User: Which surface of the target does this 76-residue minibinder cover? The target is the Azaphilone pigments biosynthesis cluster protein L N-terminal domain-containing protein from Botryosphaeriaceae.

Target: MDGLSGAASVAGIVSLSVQLAESIQKICKFLSALKHASSDVEDFIDDLEVLCYVLADIQRCEEIFGPQPATAKAIMRCRRQVQALENMVLQLDKEMKSERKRRRGQAMVKAVLKADRVKEFRTKISEAKETLSLALQSSSSRV

Starting binder: DDEEDDKKMAESLLKQAKKTVKELAEEASEEQKARVEFFQKAVKEREEELKKGAGFPLVISLFALLFDLFLFSFSL

A model of the two together, with the target as the first chain:
Amino acid sequence: MDGLSGAASVAGIVSLSVQLAESIQKICKFLSALKHASSDVEDFIDDLEVLCYVLADIQRCEEIFGPQPATAKAIMRCRRQVQALENMVLQLDKEMKSERKRRRGQAMVKAVLKADRVKEFRTKISEAKETLSLALQSSSSRV
Amino acid sequence: DDEEDDKKMAESLLKQAKKTVKELAEEASEEQKARVEFFQKAVKEREEELKKGAGFPLVISLFALLFDLFLFSFSL
Repeated sequence: MDGLSGAASVAGIVSLSVQLAESIQKICKFLSALKHASSDVEDFIDDLEVLCYVLADIQRCEEIFGPQPATAKAIMRCRRQVQALENMVLQLDKEMKSERKRRRGQAMVKAVLKADRVKEFRTKISEAKETLSLALQSSSSRV
Repeated sequence: DDEEDDKKMAESLLKQAKKTVKELAEEASEEQKARVEFFQKAVKEREEELKKGAGFPLVISLFALLFDLFLFSFSL
């Protein structure tokens, strides 16, 4: 099983939640630096920031109510998804910083961050937020 | 010069796509098998295009494929 004590489990969940929020902030920083960003991209940034608020609430609730397996599983699943997005964003960012290839990097970003794809990302992030919120509600309802 | 960079990028993206599809195939439910097969064929098509010669359109196509694979992974 996870073998961690209650205090270690809380610290583990809080640490994962902090790492996840940091990954989201890196994604937001990249998206915010894009010139000519569409309203869909701006809305996506807002969605990601809301997710960070949910993670902050989870950190607080875990400290109050103790560790919950459902919350840990939800965070680890969300982290895997966000980490994959962060890795792709960092690769796009590397292309954008090449002076010789800046125009090509902008074309890559434009092709990848098309309105339909961004809207689907927003849907998936909203689903992740709901999963975390349900885990949060389950944790706070236990006595 | 650009051709060499595009080839290196396409090879790296293809390697990532192959790894991702393999992992998704292991996690996919029976009802998701058709979508996994679609992605497996899409990866194979890009691999054949790379053998004929990499260009910037192939790099873009592979990035888009990776994003679509990533979106599919949210469904698992």

Advisor: It covers a helical face with a hydrophobic middle and a rim rich in arginine and lysine. The binder's third helix lies along the middle, while its first helix reaches the rim. All structures and outcomes here are computed, with no experimental measurement behind them. Each design is made from and compared with the best so far, called the reference.

User: What does leucine in place of Phe56, in the third helix, do?

Advisor: Predicted affinity holds steady, so the starting binder remains the reference. Phenylalanine rests against the target's Arg104, Ala107 and Met108. Leucine keeps only Arg104, suggesting that the ring's extra reach is dispensable.

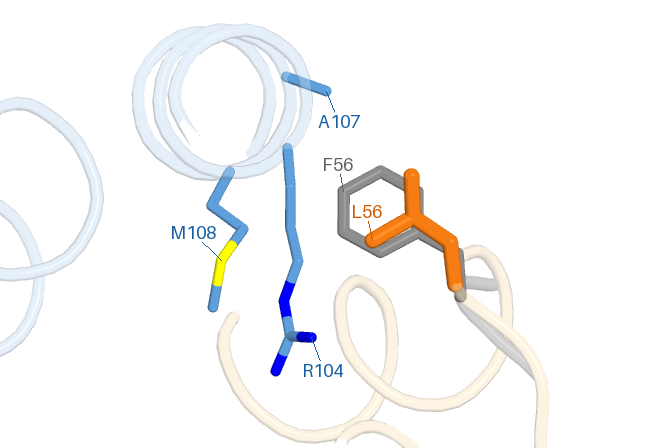
Leucine (orange) in place of Phe56 (gray), with target Arg104, Ala107 and Met108 (blue). The close-ups each come from a single predicted structure, whose polar contacts are dashed; some don't hold up in repeat predictions, and the text doesn't count them.

User: And glutamate in place of Asp2, in the first helix?

Advisor: Predicted affinity is about the same, and the change is dropped. Aspartate forms a salt bridge with target Arg100, whereas glutamate only grazes target Arg104. That bridge seems to contribute little.

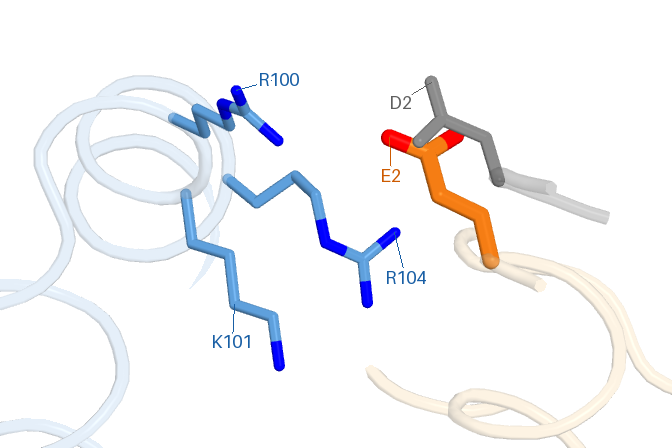
Glutamate in place of Asp2, with target Arg100, Lys101 and Arg104.

User: What about phenylalanine in place of Leu13, further along that helix?

Advisor: Predicted affinity increases greatly, making this the reference. Leucine hardly reaches target Gln91, but the larger ring lies against it, probably filling spare room. Elsewhere, binder Glu27 gains a salt bridge to target Arg80, while binder Asp5 loses its bridge to target Arg100.

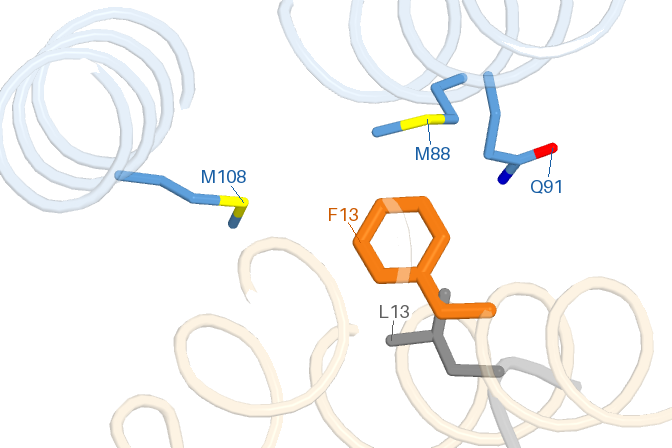
Phenylalanine in place of Leu13, with target Met88, Gln91 and Met108.

User: Does arginine in place of Lys7, also in the first helix, matter?

Advisor: It leaves predicted affinity essentially unchanged, so lysine stays. Both side chains are positive, and neither makes a lasting contact with the target.

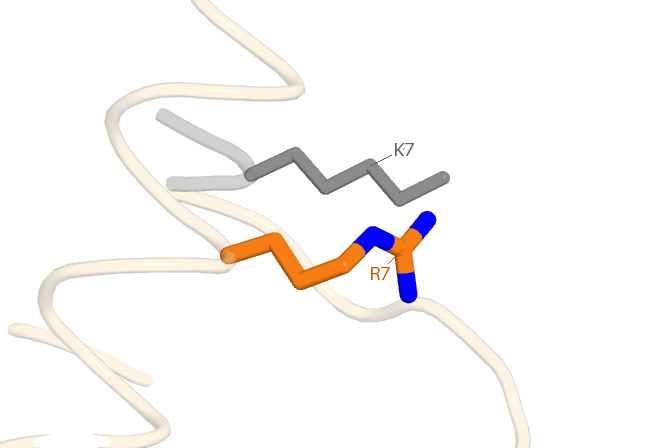
Arginine in place of Lys7, with no target residue near enough to show.

User: How does aspartate in place of Phe67, in the third helix, fare?

Advisor: Predicted affinity decreases sharply, and the reference stands. The ring sits among the target's Phe44, Leu85, Val112, Leu113 and Arg117. Aspartate forms a salt bridge with Arg117 but leaves the others for target Met88 and Phe121 as the binder shifts. Burying a charge in this oily patch probably costs more than the bridge returns.

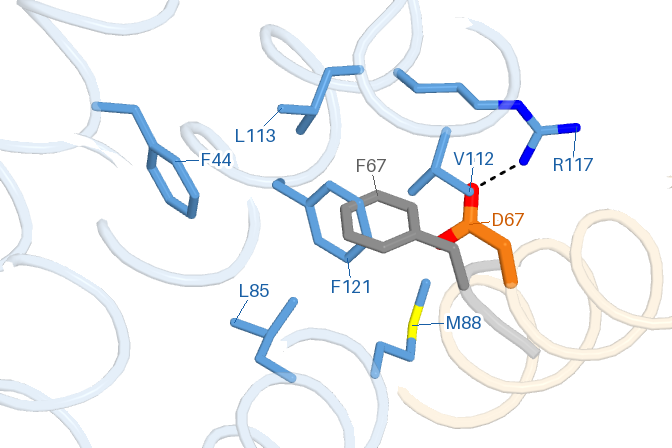
Aspartate in place of Phe67, with target Phe44, Leu85, Val112 and Arg117.

User: What happens with tyrosine in place of Asp2?

Advisor: There is no appreciable difference in predicted affinity, and aspartate stays. Salt bridges to target Arg100 and Arg104 give way to packing against the same residues, so a charge here appears optional.

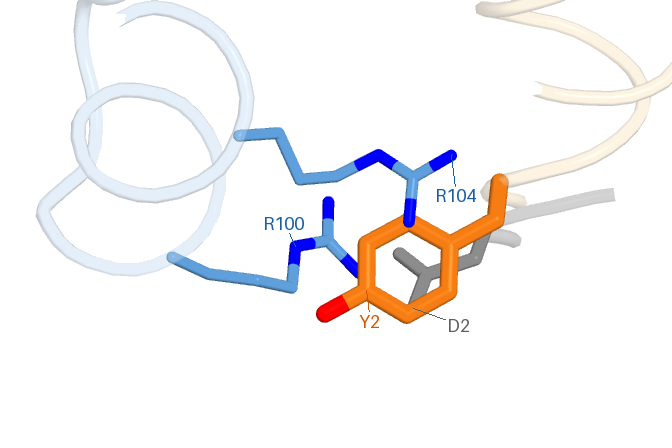
Tyrosine in place of Asp2, with target Arg100 and Arg104.

User: Suppose a design has proline in place of Glu27, histidine in place of Ile60, alanine in place of Phe63 and phenylalanine in place of Leu76?

Advisor: Predicted affinity decreases greatly, and none is kept. In the third helix, Phe63 touches the target's Met88, Leu92, Met108 and Val112, while alanine reaches only Met108. Proline, which tends to disrupt helices, loses the bridge to target Arg80. Histidine adds contact with target Ala111, and the terminal phenylalanine makes a backbone hydrogen bond to target Arg77. Lost packing is a plausible cause, but no change is isolated.

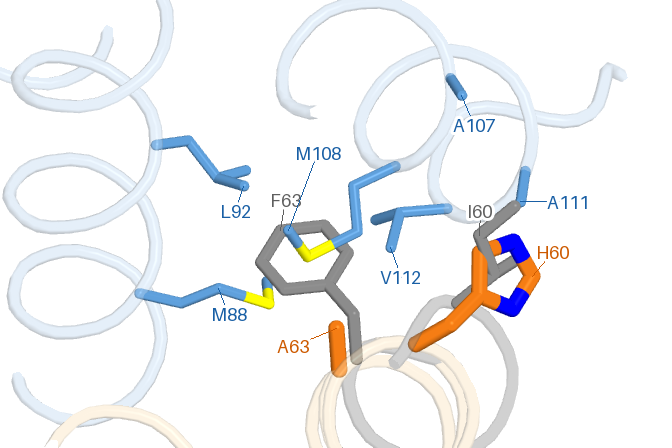
Alanine in place of Phe63 and histidine in place of Ile60, with target Leu92, Met108, Ala111 and Val112.

User: What about glutamate in place of Asp6, glycine in place of Ser12, leucine in place of Asp68 and tyrosine in place of Phe74?

Advisor: Predicted affinity decreases steeply, so the reference stays. There, binder Asp6 and Asp68 pair with target Arg104 and Arg117 respectively, Ser12 brushes target Gln91, and Phe74 meets target Cys78, Phe121 and Lys124. The altered binder cannot be placed reliably, so its contacts offer no explanation.

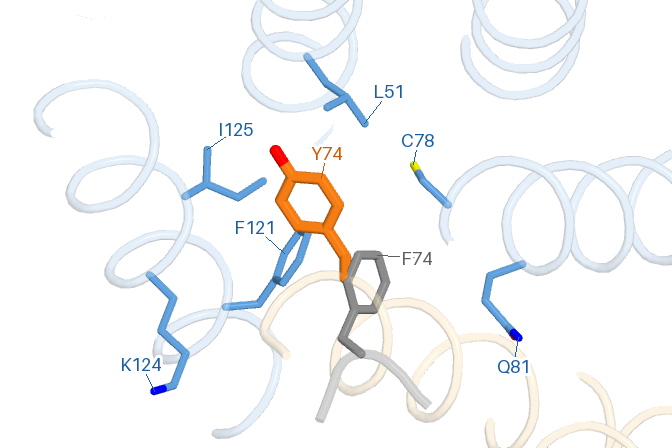
Tyrosine in place of Phe74, with target Cys78, Phe121 and Lys124.

User: And arginine in place of Asp6 alone?

Advisor: Predicted affinity decreases, and aspartate is retained. This first-helix position loses its salt bridge to target Arg104, as does binder Asp2. A positive side chain probably suits this positive rim poorly.

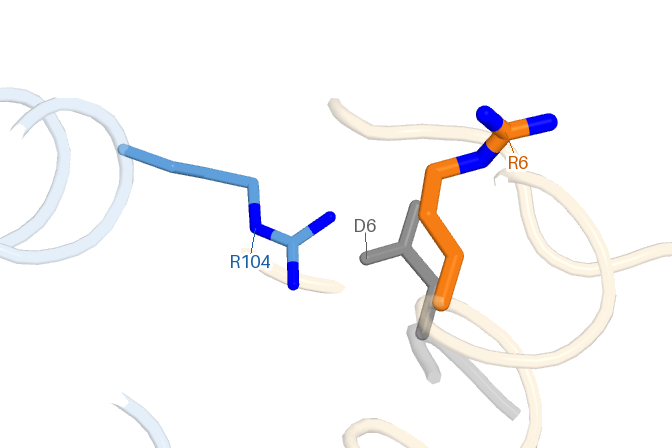
Arginine in place of Asp6, with target Arg104.

User: What comes of asparagine in place of Met9, a turn further along?

Advisor: A large decrease in predicted affinity rules it out. Methionine lies against target Leu92 and Glu95. Asparagine instead hydrogen-bonds to target Gln91 and Glu95, and the binder moves. The polar bonds apparently cannot replace the longer side chain's packing.

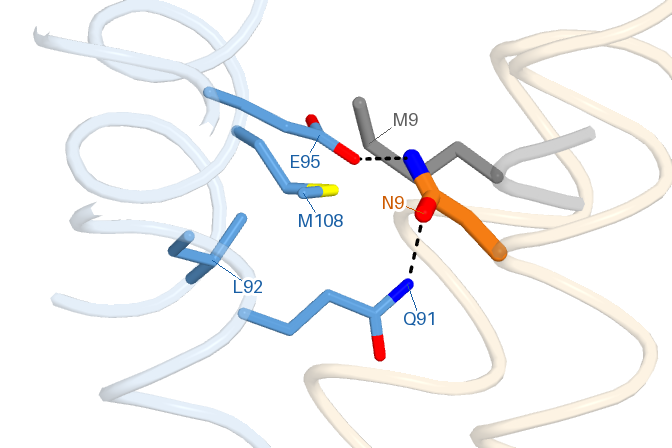
Asparagine in place of Met9, with target Gln91, Leu92 and Glu95.

User: How about methionine in place of Gln16, in the same helix?

Advisor: Predicted affinity increases, and this design becomes the reference. Glutamine only skims the target's Ala84, Asn87 and Met88, whereas methionine settles against Asn87 and Met88. A flexible nonpolar chain likely fits this edge of the hydrophobic patch better. Binder Phe70 also gains contact with target Met88.

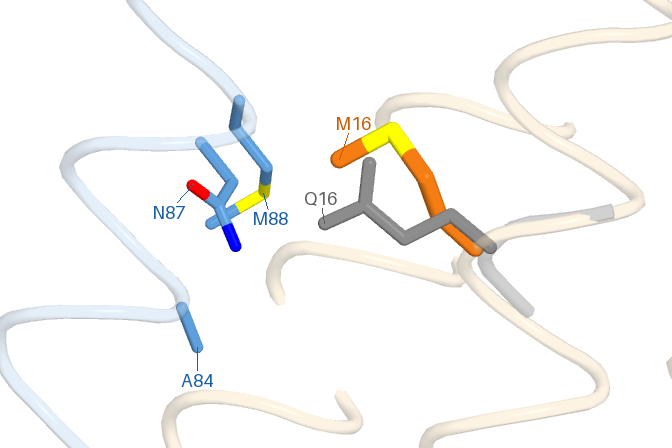
Methionine in place of Gln16, with target Ala84, Asn87 and Met88.

User: Near the binder's ends, what about glutamate in place of Asp1, asparagine in place of Ser73, and threonine in place of both Phe74 and Leu76?

Advisor: Together they decrease predicted affinity greatly and are discarded. Phe74 contacts the target's Gln81, Phe121 and Lys124, but threonine keeps only Gln81. Binder position 76 loses its backbone hydrogen bond to target Arg77, while Glu1 and Asn73 scarcely reach the target. Losing the ring may matter, though the effects cannot be separated.

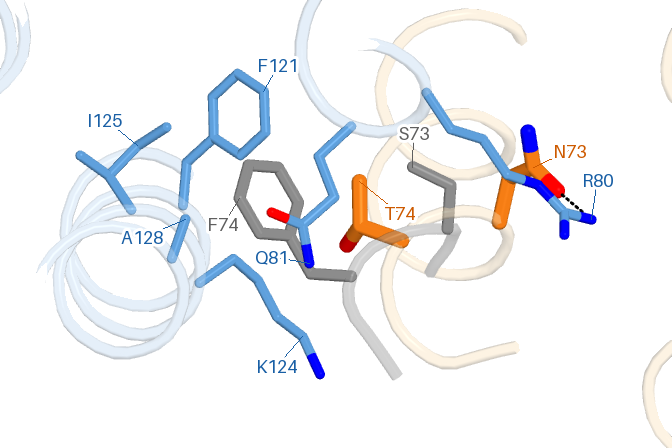
Threonine in place of Phe74 and asparagine in place of Ser73, with target Arg80, Gln81, Phe121 and Lys124.

User: In the third helix, what about tyrosine in place of Phe56, valine in place of Ile60, methionine in place of Phe67 and tryptophan in place of Phe70?

Advisor: Predicted affinity increases, and all four enter the reference. Tyrosine and tryptophan preserve the old rings' contacts and add hydrogen bonds to the target backbone, at Arg104 and Gln81 respectively. Valine still touches target Met108. Methionine keeps target Val112 and Leu113, exchanging Phe44, Leu85 and Arg117 for Met88 and Phe121. Adding hydrogen bonds while staying largely hydrophobic may help, but the credit belongs to the group.

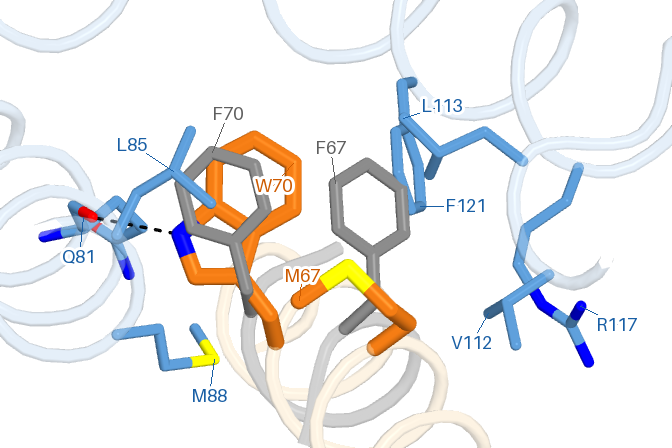
Tryptophan in place of Phe70 and methionine in place of Phe67, with target Gln81, Met88, Val112 and Phe121.

User: What follows from asparagine in place of Asp2, phenylalanine in place of Met9, aspartate in place of Glu27 and glutamine in place of Phe63?

Advisor: Predicted affinity decreases sharply, leaving the reference as it is. There, binder Asp2 and Glu27 bridge to target Arg100 and Arg80, Met9 touches target Glu95, and Phe63 covers target Leu92, Met108, Val109 and Val112. Polar glutamine may suit that patch badly, but no dependable bound arrangement emerges, so the cause is unresolved.

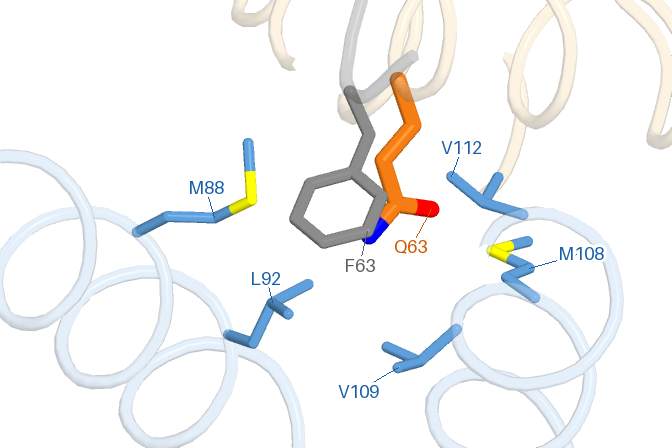
Glutamine in place of Phe63, with target Leu92, Met108, Val109 and Val112.

User: And asparagine in place of Ser12, phenylalanine in place of Leu66, and glutamate in place of both Tyr56 and Leu76?

Advisor: The result is a large decrease in predicted affinity, and nothing carries forward. Binder Glu56 trades tyrosine's packing and hydrogen bond with target Arg104 for a salt bridge. Asn12 keeps serine's contacts with target Gln91, Phe66 adds target Ala84, and Glu76 has no stable partner. Binder Trp70 loses target Met88, so disturbed packing may contribute, though no single change can be blamed.

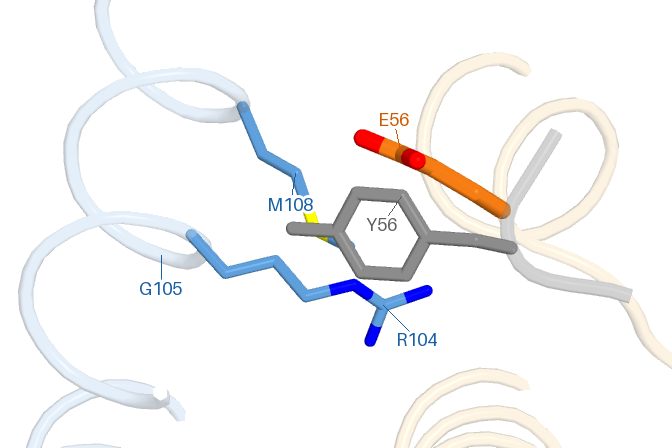
Glutamate in place of Tyr56, with target Arg104, Gly105 and Met108.

User: What does methionine in place of Val60 do?

Advisor: It decreases predicted affinity, so valine stays. Both touch target Met108, but binder Met67 loses target Val112 and Leu113. The longer side chain may alter how the third helix sits.

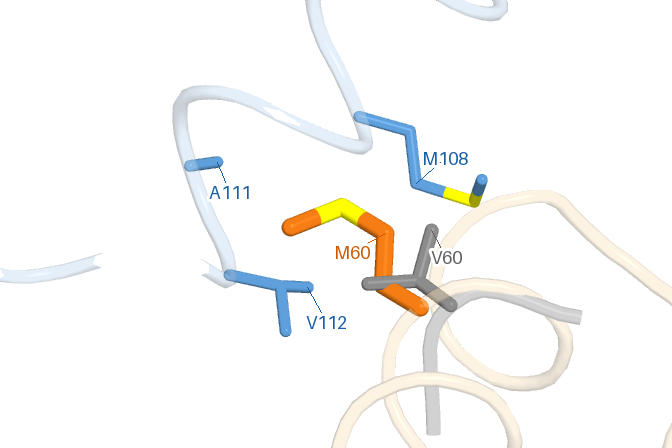
Methionine in place of Val60, with target Met108, Ala111 and Val112.

User: And isoleucine in place of Phe74, near that helix's end?

Advisor: Predicted affinity decreases, and the ring is retained. Either residue contacts target Gln81 and Lys124, but with isoleucine, binder Ser73 loses a hydrogen bond to Gln81. The flat ring perhaps supports the local fit better than a branched chain.

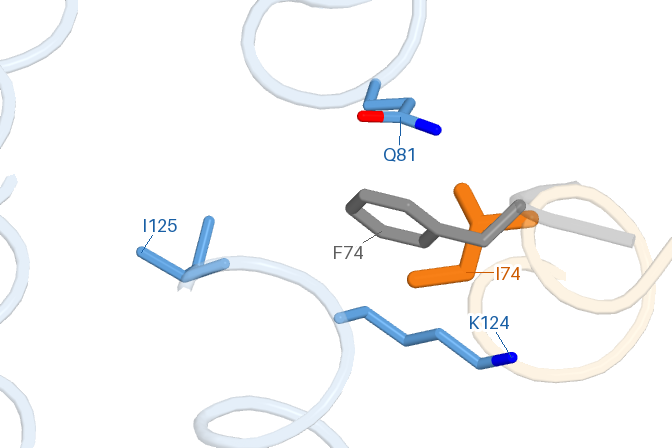
Isoleucine in place of Phe74, with target Gln81, Lys124 and Ile125.

User: How does tyrosine in place of Leu71, a turn earlier, compare?

Advisor: Predicted affinity stays level, and the reference keeps leucine. Both lie against target Glu120, Phe121 and Lys124, suggesting that leucine already covers this spot adequately.

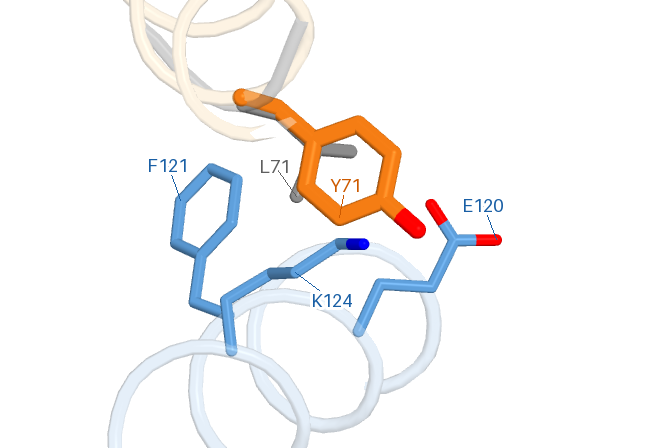
Tyrosine in place of Leu71, with target Glu120, Phe121 and Lys124.

User: What about valine in place of Leu66, in the same helix?

Advisor: Predicted affinity decreases greatly, so leucine stays. Both touch target Met88, but binder Phe13, Met67 and Trp70 lose packing against target Gln91, Leu113 and Gln81 respectively. Valine is shorter and less suited to helices, which may unsettle its neighbors.

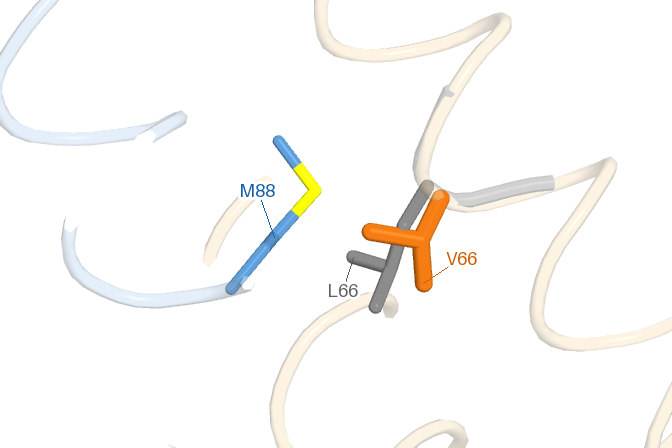
Valine in place of Leu66, with target Met88.

User: Which design is best overall, and what does this target want from a binder?

Advisor: The best is the current reference: DDEEDDKKMAESFLKMAKKTVKELAEEASEEQKARVEFFQKAVKEREEELKKGAGYPLVVSLFALLMDLWLFSFSL

It has phenylalanine in place of Leu13, methionine in place of Gln16 and Phe67, tyrosine in place of Phe56, valine in place of Ile60 and tryptophan in place of Phe70. Its predicted affinity is far above the starting binder's, and its interface is modelled with confidence.

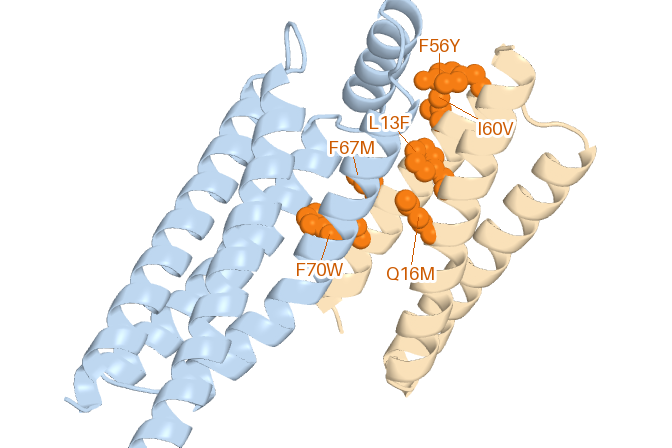
The whole final complex, with the target pale blue, the binder pale orange and side chains that differ from the start as orange spheres.

The predictions favor a hydrophobic third-helix face, with binder Phe63, Leu66, Met67 and Trp70 covering the target's Met88, Met108, Val112 and Phe121. Around these, they favor a ring at binder position 74 and valine over methionine at 60, with sizeable nonpolar side chains at 9, 13 and 16 in the first helix. At the rim, they prefer aspartate to arginine at binder position 6, facing target Arg104, while binder positions 2, 7, 56 and 71 tolerate some variation. They disfavor a charge at binder position 67, a shorter branched chain at 66 and a small polar residue at 9: a new salt bridge or hydrogen bond appears to be a poor exchange for close hydrophobic packing.